# Side-chain swaps in a minibinder against a bacterial MPN domain

The binder covers a patch formed by two helical stretches of a bacterial MPN domain-containing protein and the loops that follow them. The patch mixes hydrophobic side chains with charged ones and exposed backbone. The binder is a 72-residue minibinder that meets it with two helices of its own. All structures and binding effects described here are computed, not measured.

Target sequence: MVAEGPEVVSYGSDAISPEAAYACLRPVLDDRPTEEFWVLLLDGRHRVLGLAQVTVGTLTASLVHPREVFGPAIRLGAAGLIVAHNHPSGDPEPSTEDLEVTRRLLEVGKLVGIPLLDHLVMGDGSFVSLRRRMGF

Starting binder sequence: SDELDPIAKSPPGRFIARFVRRLKRNKPSAANMRIARDIMMDVAERSLTKEQRALLRRILERLLREAEKRDQ

Modelled complex:
């Protein structure tokens, strides 16, 4: 399902910030009782093209399939994407699995030509940007 | 004269063609070529005709075989 979220990224501004992406993703990920993995699809001006849900339930590297992330991106003509998932515990600290998913999606993004711009791990009123944490 | 011209007749077909040309230039591993094939066939399912999908599959299968030989 692709949902239209509130448009939180600024037109004609600098590159999207993790804080702006977080604000866009909160309406779909706040207060969810299970882990959900979502894709924020962006055009070349960082305008939101859409939001797509990939998984419901426990996040594992085997459940985040690249075609489920990049298929919608290609179909909507995205120039880049941000992915996000929540930790129902409220603790946004990334797991080893979160890092592995991020590395895989970075590699596939290079392969496809649609870069992964960030991965946000969302807790209760807080988040971690894996772009900042991992240095990509 | 380009084998991808019959595919490149619509916006999604042109994107697929550009992507396949990139695969030809970059010569990814067999593992990455399998991922690329899976993604491209998924996109093609909803955006290309049956004839175009058959052509795309033949091209991608050839590229995968070439990648498998390179990995050996």
């Amino acid at each position: 399902m692709v949902a239209e979220g509130p448009e939180v990224v600024s037109y004609g501004s600098d590159a999207i910030s993790p804080e702006a992406a977080y604000a866009c993703l909160r309406p779909v990920l706040d207060d969810r009782p299970t882990e959900e993995f979502w894709v924020l699809l962006l055009d070349g001006r960082h305008r939101v093209l859409g939001l797509a849900q990939v998984t419901v339930g426990t996040l594992t590297a085997s459940l985040v399939h690249p075609r489920e992330v990049f298929g919608p991106a290609i179909r909507l003509g995205a120039a880049g994407l941000i992915v996000a998932h929540n930790h129902p515990s409220g603790d946004p600290e990334p797991s080893t699995e979160d890092l592995e998913v991020t590395r895989r999606l970075l590699e596939v993004g290079k392969l496809v030509g649609i870069p992964l711009l960030d991965h946000l791990v969302m807790g209760d009123g807080s988040f971690v940007s894996l772009r900042r944490r991992m240095g990509f | 004269s380009d084998e991808l011209d019959p595919i490149a007749k619509s916006p999604p077909g042109r994107f697929i063609a550009r992507f396949v040309r990139r695969l030809k230039r970059n010569k990814p591993s067999a593992a990455n070529m399998r991922i690329a094939r899976d993604i491209m066939m998924d996109v093609a399912e909803r955006s290309l005709t049956k004839e175009q999908r058959a052509l795309l599959r033949r091209i991608l299968e050839r590229l995968l075989r070439e990648a498998e030989k390179r990995d050996q």

At the start, the binder's first helix rests F15, F19 and L23 on target I74, V112 and L111, respectively. Its second helix runs from target E107 and L111 across to R67 and R75. Each candidate makes one swap in the parent, the best design up to that point, and is compared with it.

## R22M

Problem: What happens when methionine replaces R22 in the binder's first helix?

Solution: R22M is predicted to be very harmful. The arginine hydrogen-bonds to the backbone of target K110, whereas the methionine candidate cannot be placed reliably on the target. Methionine is long but has no side-chain donor, so the missing bond is a likely cause. R22 stays.

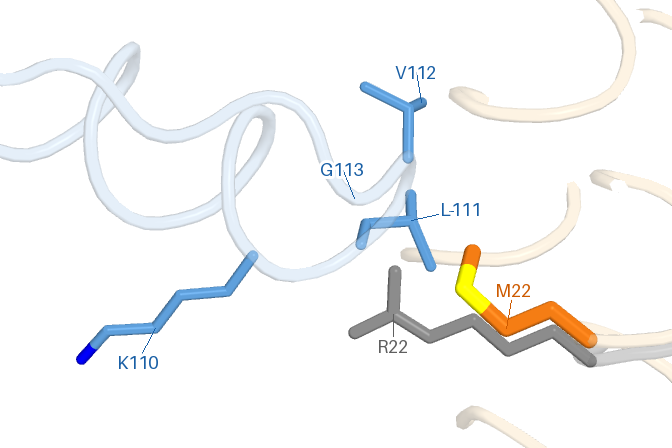
R22M beside target K110, L111, V112 and G113, with the old side chain gray, the new one orange and target residues blue. Throughout, dashed lines are the polar contacts of just the one model drawn; the text follows the consensus of the predictions, so the two can differ.

## A36F

Problem: How does phenylalanine fare in place of A36, in the binder's second helix?

Solution: The prediction for A36F is strongly harmful. Alanine only grazes target L111, and with phenylalanine no dependable bound arrangement emerges. The ring may need more room than this spot offers, and the parent keeps alanine.

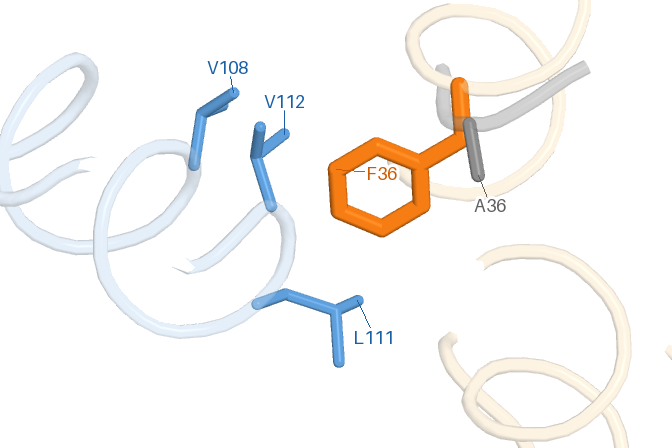
A36F with target V108, L111 and V112.

## F15N

Problem: What follows from exchanging the binder's first-helix F15 for asparagine?

Solution: F15N is predicted to be helpful. Phenylalanine lies against target I74, while asparagine hydrogen-bonds to the backbone of I74 and R75. Backbone groups near a helix end often lack partners, which may explain why a small polar side chain suits the site. Binder R22 also gains contact with target G113, and binder V43 with target G71. This candidate becomes the parent.

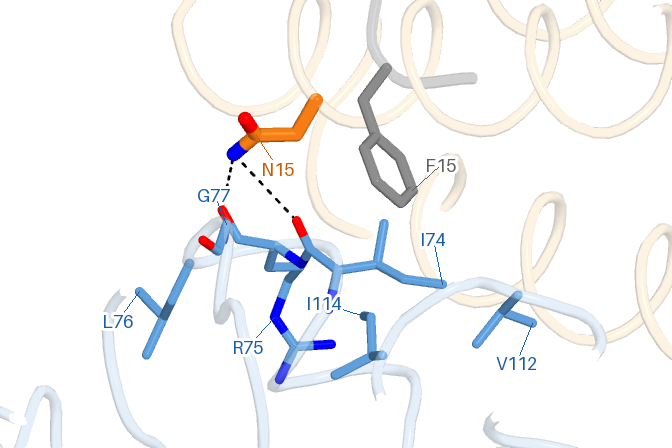
F15N among target I74, R75, L76, G77, V112 and I114.

## S47R

Problem: What does arginine do in place of S47 in the binder's second helix?

Solution: S47R comes out as severely harmful in the prediction. Serine makes only glancing contact with target R75, and the arginine candidate has no trustworthy placement. Repulsion between the two arginines, or crowding, could be responsible. The swap is dropped.

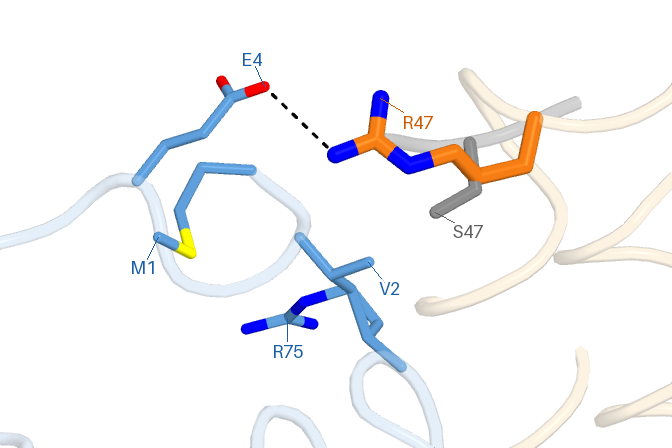
S47R near target M1, V2, E4 and R75.

## N15L

Problem: How does leucine compare with asparagine at binder position 15?

Solution: N15L is expected to be very harmful. The hydrogen bonds to the backbone of target I74 and R75 disappear, and leucine merely brushes I74 and G77. It apparently gives up polar anchoring for little packing in return. N15 remains.

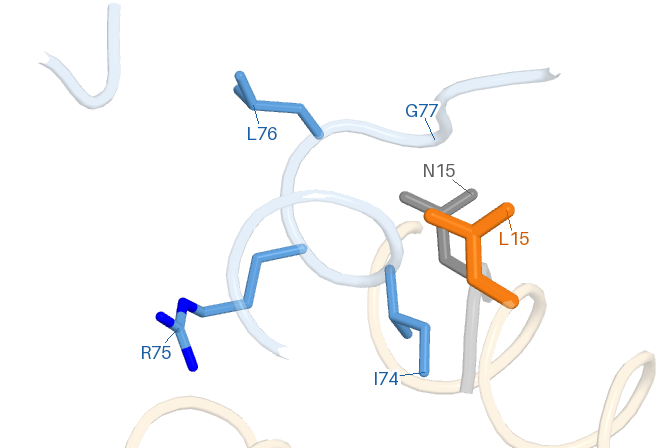
N15L beside target I74, R75, L76 and G77.

## N32E

Problem: What is the effect of glutamate at N32, early in the binder's second helix?

Solution: A helpful effect is predicted for N32E. Both the parent's asparagine and the new glutamate lean on target L111, so the contacts do not explain the gain. E32 is carried forward alongside N15.

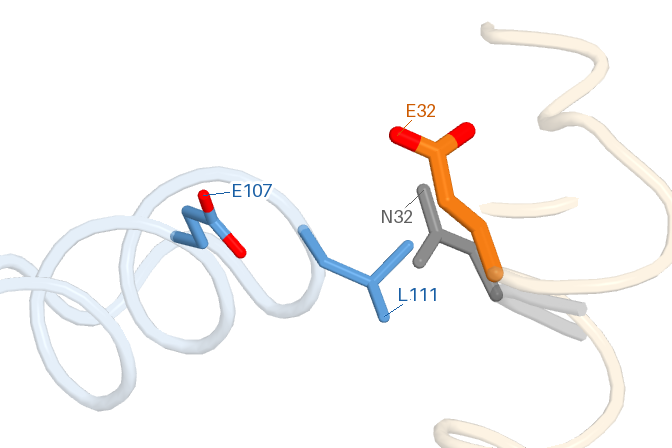
N32E with target E107 and L111.

## E32L

Problem: What if that binder glutamate becomes leucine?

Solution: E32L is predicted to be highly harmful. Leucine keeps the contact with target L111 and adds E107, while binder L23 and I39 gain contacts with target L111 and F70, respectively. These additions do not account for the decline, though a hydrophobic group may be a poor neighbor for charged E107. The parent retains E32.

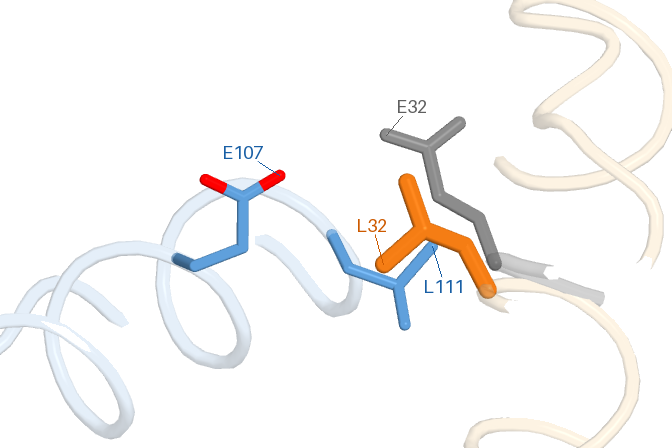
E32L next to target E107 and L111.

## R22L

Problem: How does the binder respond to leucine in place of R22?

Solution: In the prediction, R22L is harmful. Arginine bonds to the backbone of target K110 and touches G113, whereas leucine hardly reaches V112. Binder F19 also loses its contact with target V112, and binder I35 with target V108. As with methionine, the absent hydrogen-bond donor is a plausible cause. R22 is kept.

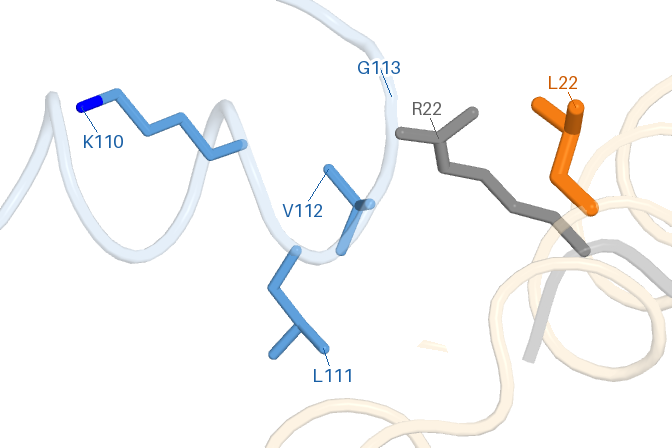
R22L beside target K110, L111, V112 and G113.

## A36Y

Problem: What comes of putting tyrosine at binder position 36?

Solution: A36Y is predicted to be very harmful. In this parent, alanine sits against target L111, but the tyrosine candidate finds no convincing position on the target. Together with A36F, this suggests too little space for an aromatic ring. Alanine stays.

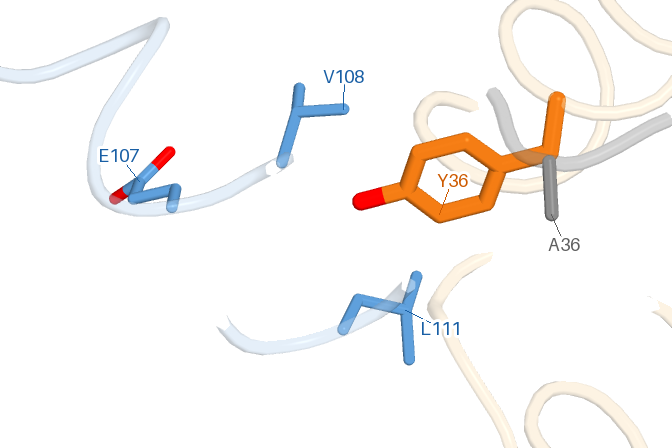
A36Y with target E107, V108 and L111.

## R18H

Problem: What changes when histidine replaces R18 in the binder's first helix?

Solution: R18H is predicted to be harmless, with no clear gain. Arginine only skims target G77, and histidine has no lasting target contact, as expected of a peripheral position. Binder N15 gains target G77 but loses its bond to the I74 backbone, and binder I35 leaves target V108. The parent is unchanged.

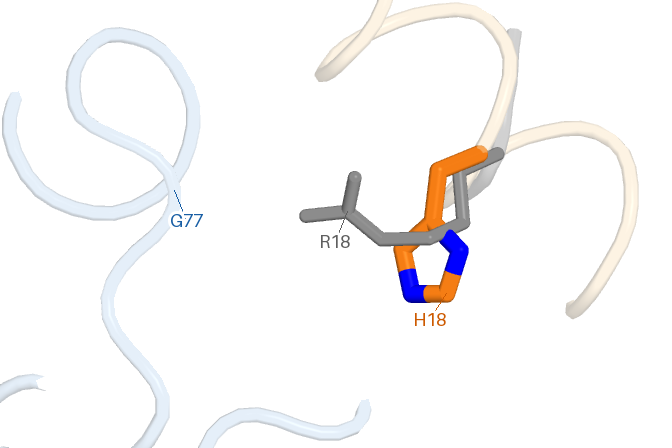
R18H near target G77.

## L23F

Problem: How does phenylalanine perform at the binder's first-helix L23?

Solution: The computed effect of L23F is strongly harmful. Leucine lightly touches target L111 in this parent, while phenylalanine presses on both L111 and V112. The added contact does not explain the result, although fitting the ring might strain the surrounding interface. L23 is retained.

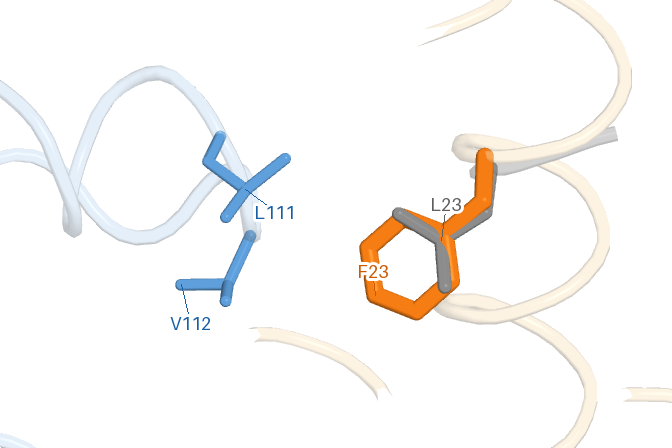
L23F against target L111 and V112.

## F19V

Problem: What happens when the binder's F19, also in the first helix, becomes valine?

Solution: F19V is predicted to be helpful. Phenylalanine contacts target I74, V112 and I114, and valine keeps I74 and V112. Binder R22 and L23 now settle on target V112 and L111, respectively, while binder I35 and M40 lose target V108 and I74. Removing the rigid ring may let the first helix seat better. The new parent carries N15, V19 and E32.

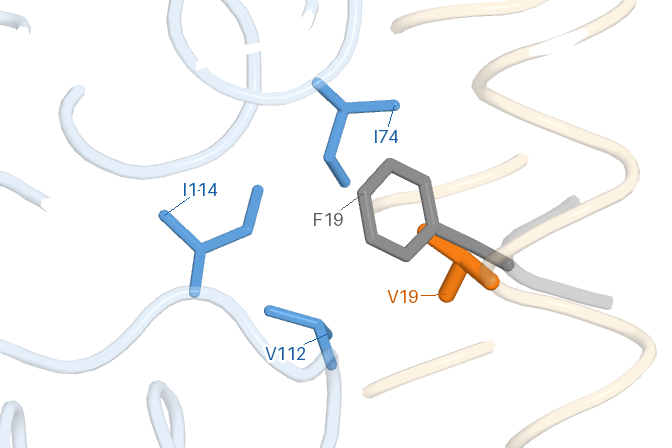
F19V with target I74, V112 and I114.

## E32I

Problem: How does isoleucine compare with glutamate at binder position 32?

Solution: E32I is modelled as very harmful. Like leucine, it adds target E107 to the existing L111 contact. Binder M40 regains target I74, but binder L23, I35 and A36 all lose their packing against target L111. With both hydrophobic swaps faring badly, the position seems to prefer a polar side chain. E32 stays.

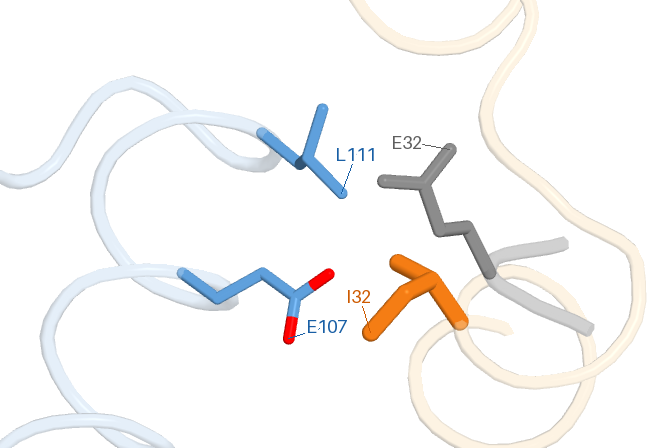
E32I beside target E107 and L111.

## N15S

Problem: What does serine do in place of the binder's N15?

Solution: N15S is predicted to be harmless, about level with the parent. Serine still touches target I74 and hydrogen-bonds to its backbone, though the bond to R75 is gone. A small donor that reaches this backbone appears to be enough. The parent keeps asparagine.

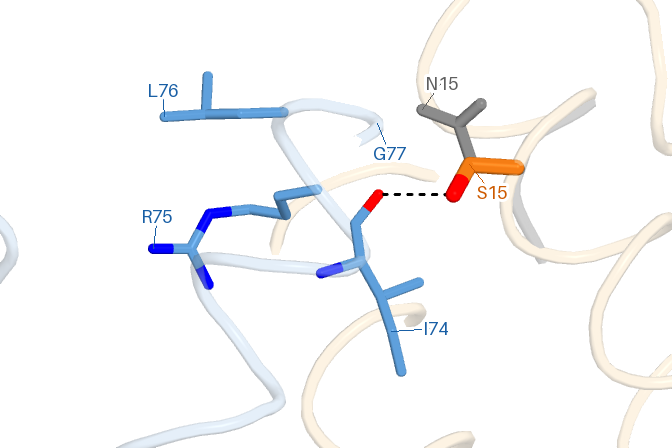
N15S with target I74, R75, L76 and G77.

## D38Q

Problem: What results from changing D38, in the binder's second helix, to glutamine?

Solution: The prediction for D38Q is neutral. Either side chain makes only marginal contact with target R67, so the aspartate's charge seems to contribute little despite the nearby arginine. D38 remains.

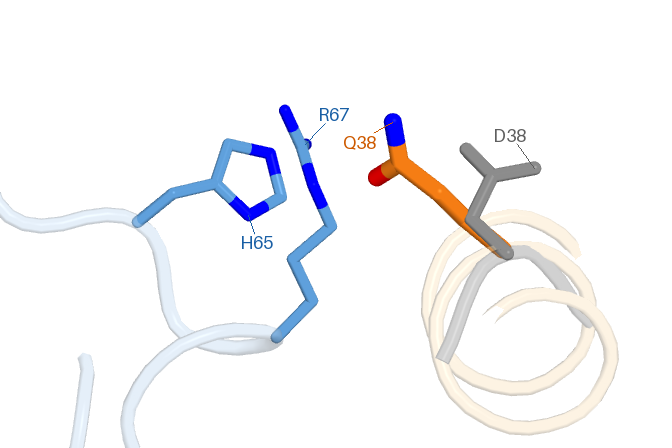
D38Q near target H65 and R67.

## V19R

Problem: How does arginine fare at binder position 19?

Solution: V19R is expected to be harmless, though no better than the parent. Valine rests on target I74 and V112. Arginine lies along I74 and I114 and hydrogen-bonds to the backbone of V112 and G113, while binder M40 picks up target I74. Its flexible stem and polar tip may compensate for valine's packing, so small size is not the only workable option. V19 is kept.

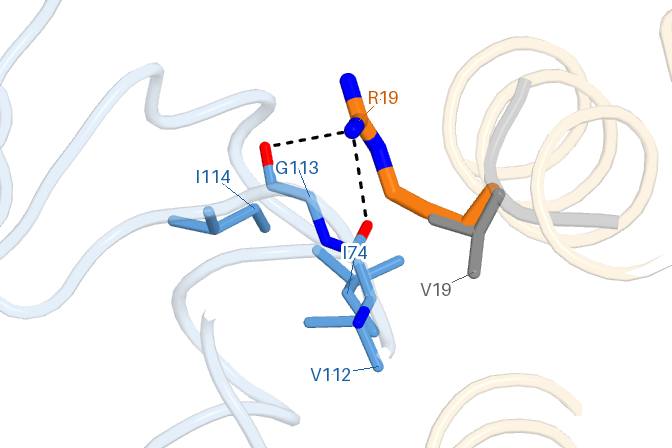
V19R among target I74, V112, G113 and I114.

## S47V

Problem: What if valine takes the place of the binder's S47?

Solution: S47V is predicted to be harmless and to change little. Valine turns serine's faint touch on target R75 into firmer packing, without an evident benefit. Small uncharged side chains seem acceptable here, in contrast to arginine. Serine stays.

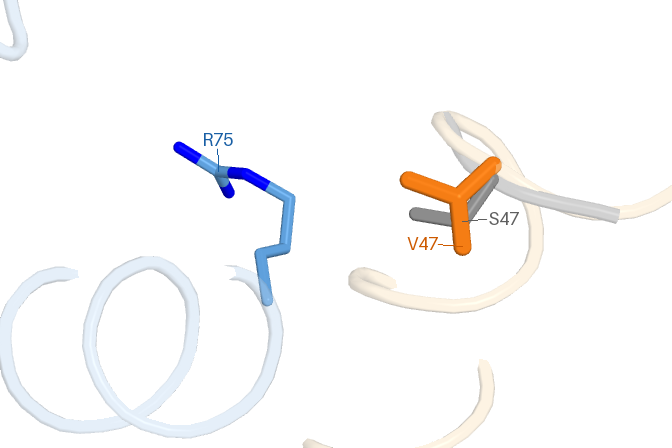
S47V beside target R75.

## A36Q

Problem: What is the effect of glutamine at binder position 36?

Solution: A strongly harmful effect is predicted for A36Q. Alanine's packing against target L111 gives way to weak touches on V108, L111 and V112. Binder R22 loses its bond to target K110, and binder I35 and D42 lose target L111 and R67, respectively. Since a flexible polar group fares badly just as the rings do, size is the likely problem. A36 remains.

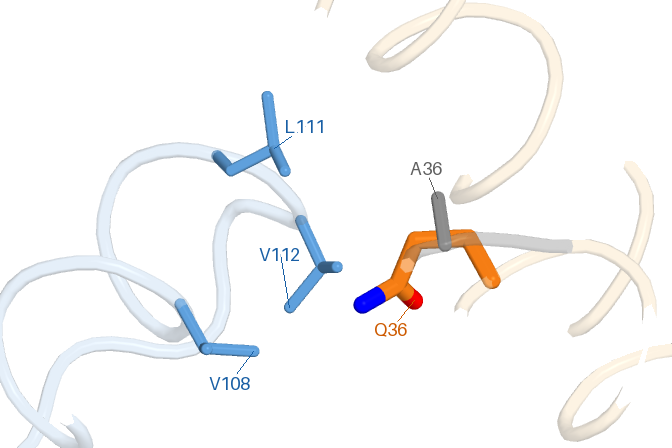
A36Q with target V108, L111 and V112.

## F15N, F19V and N32E together

The best design of the series carries these three swaps and is predicted to be far better than the start, with a confidently modelled interface.

Final binder sequence: SDELDPIAKSPPGRNIARVVRRLKRNKPSAAEMRIARDIMMDVAERSLTKEQRALLRRILERLLREAEKRDQ

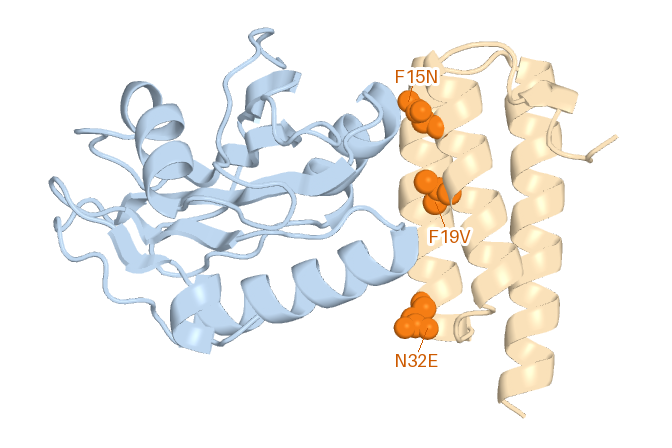
The whole final complex, with the target pale blue, the binder pale orange and the F15N, F19V and N32E side chains as orange spheres.

The predictions favor a binder that hydrogen-bonds to the target backbone near both helix ends. That means a small polar residue at binder position 15, asparagine or serine, facing target I74, and arginine at binder position 22, reaching target K110. Between them, position 19 does better with valine than phenylalanine, and arginine serves about as well as valine.

Around target L111, the favored binder residues are L23, P28, E32, I35 and a small A36. Binder I39 and D42 cover target R67, and binder V43 covers target G71, I74 and R75, although these three, like P28 and I35, are untested by swaps. Binder positions 18 and 38 tolerate the changes tried.

The predictions disfavor hydrophobic replacements at binder positions 15, 22 and 32, phenylalanine at 23, large side chains at 36 and arginine at 47. On this surface, they reward well-placed polar groups and modestly sized packing residues more consistently than added contact alone.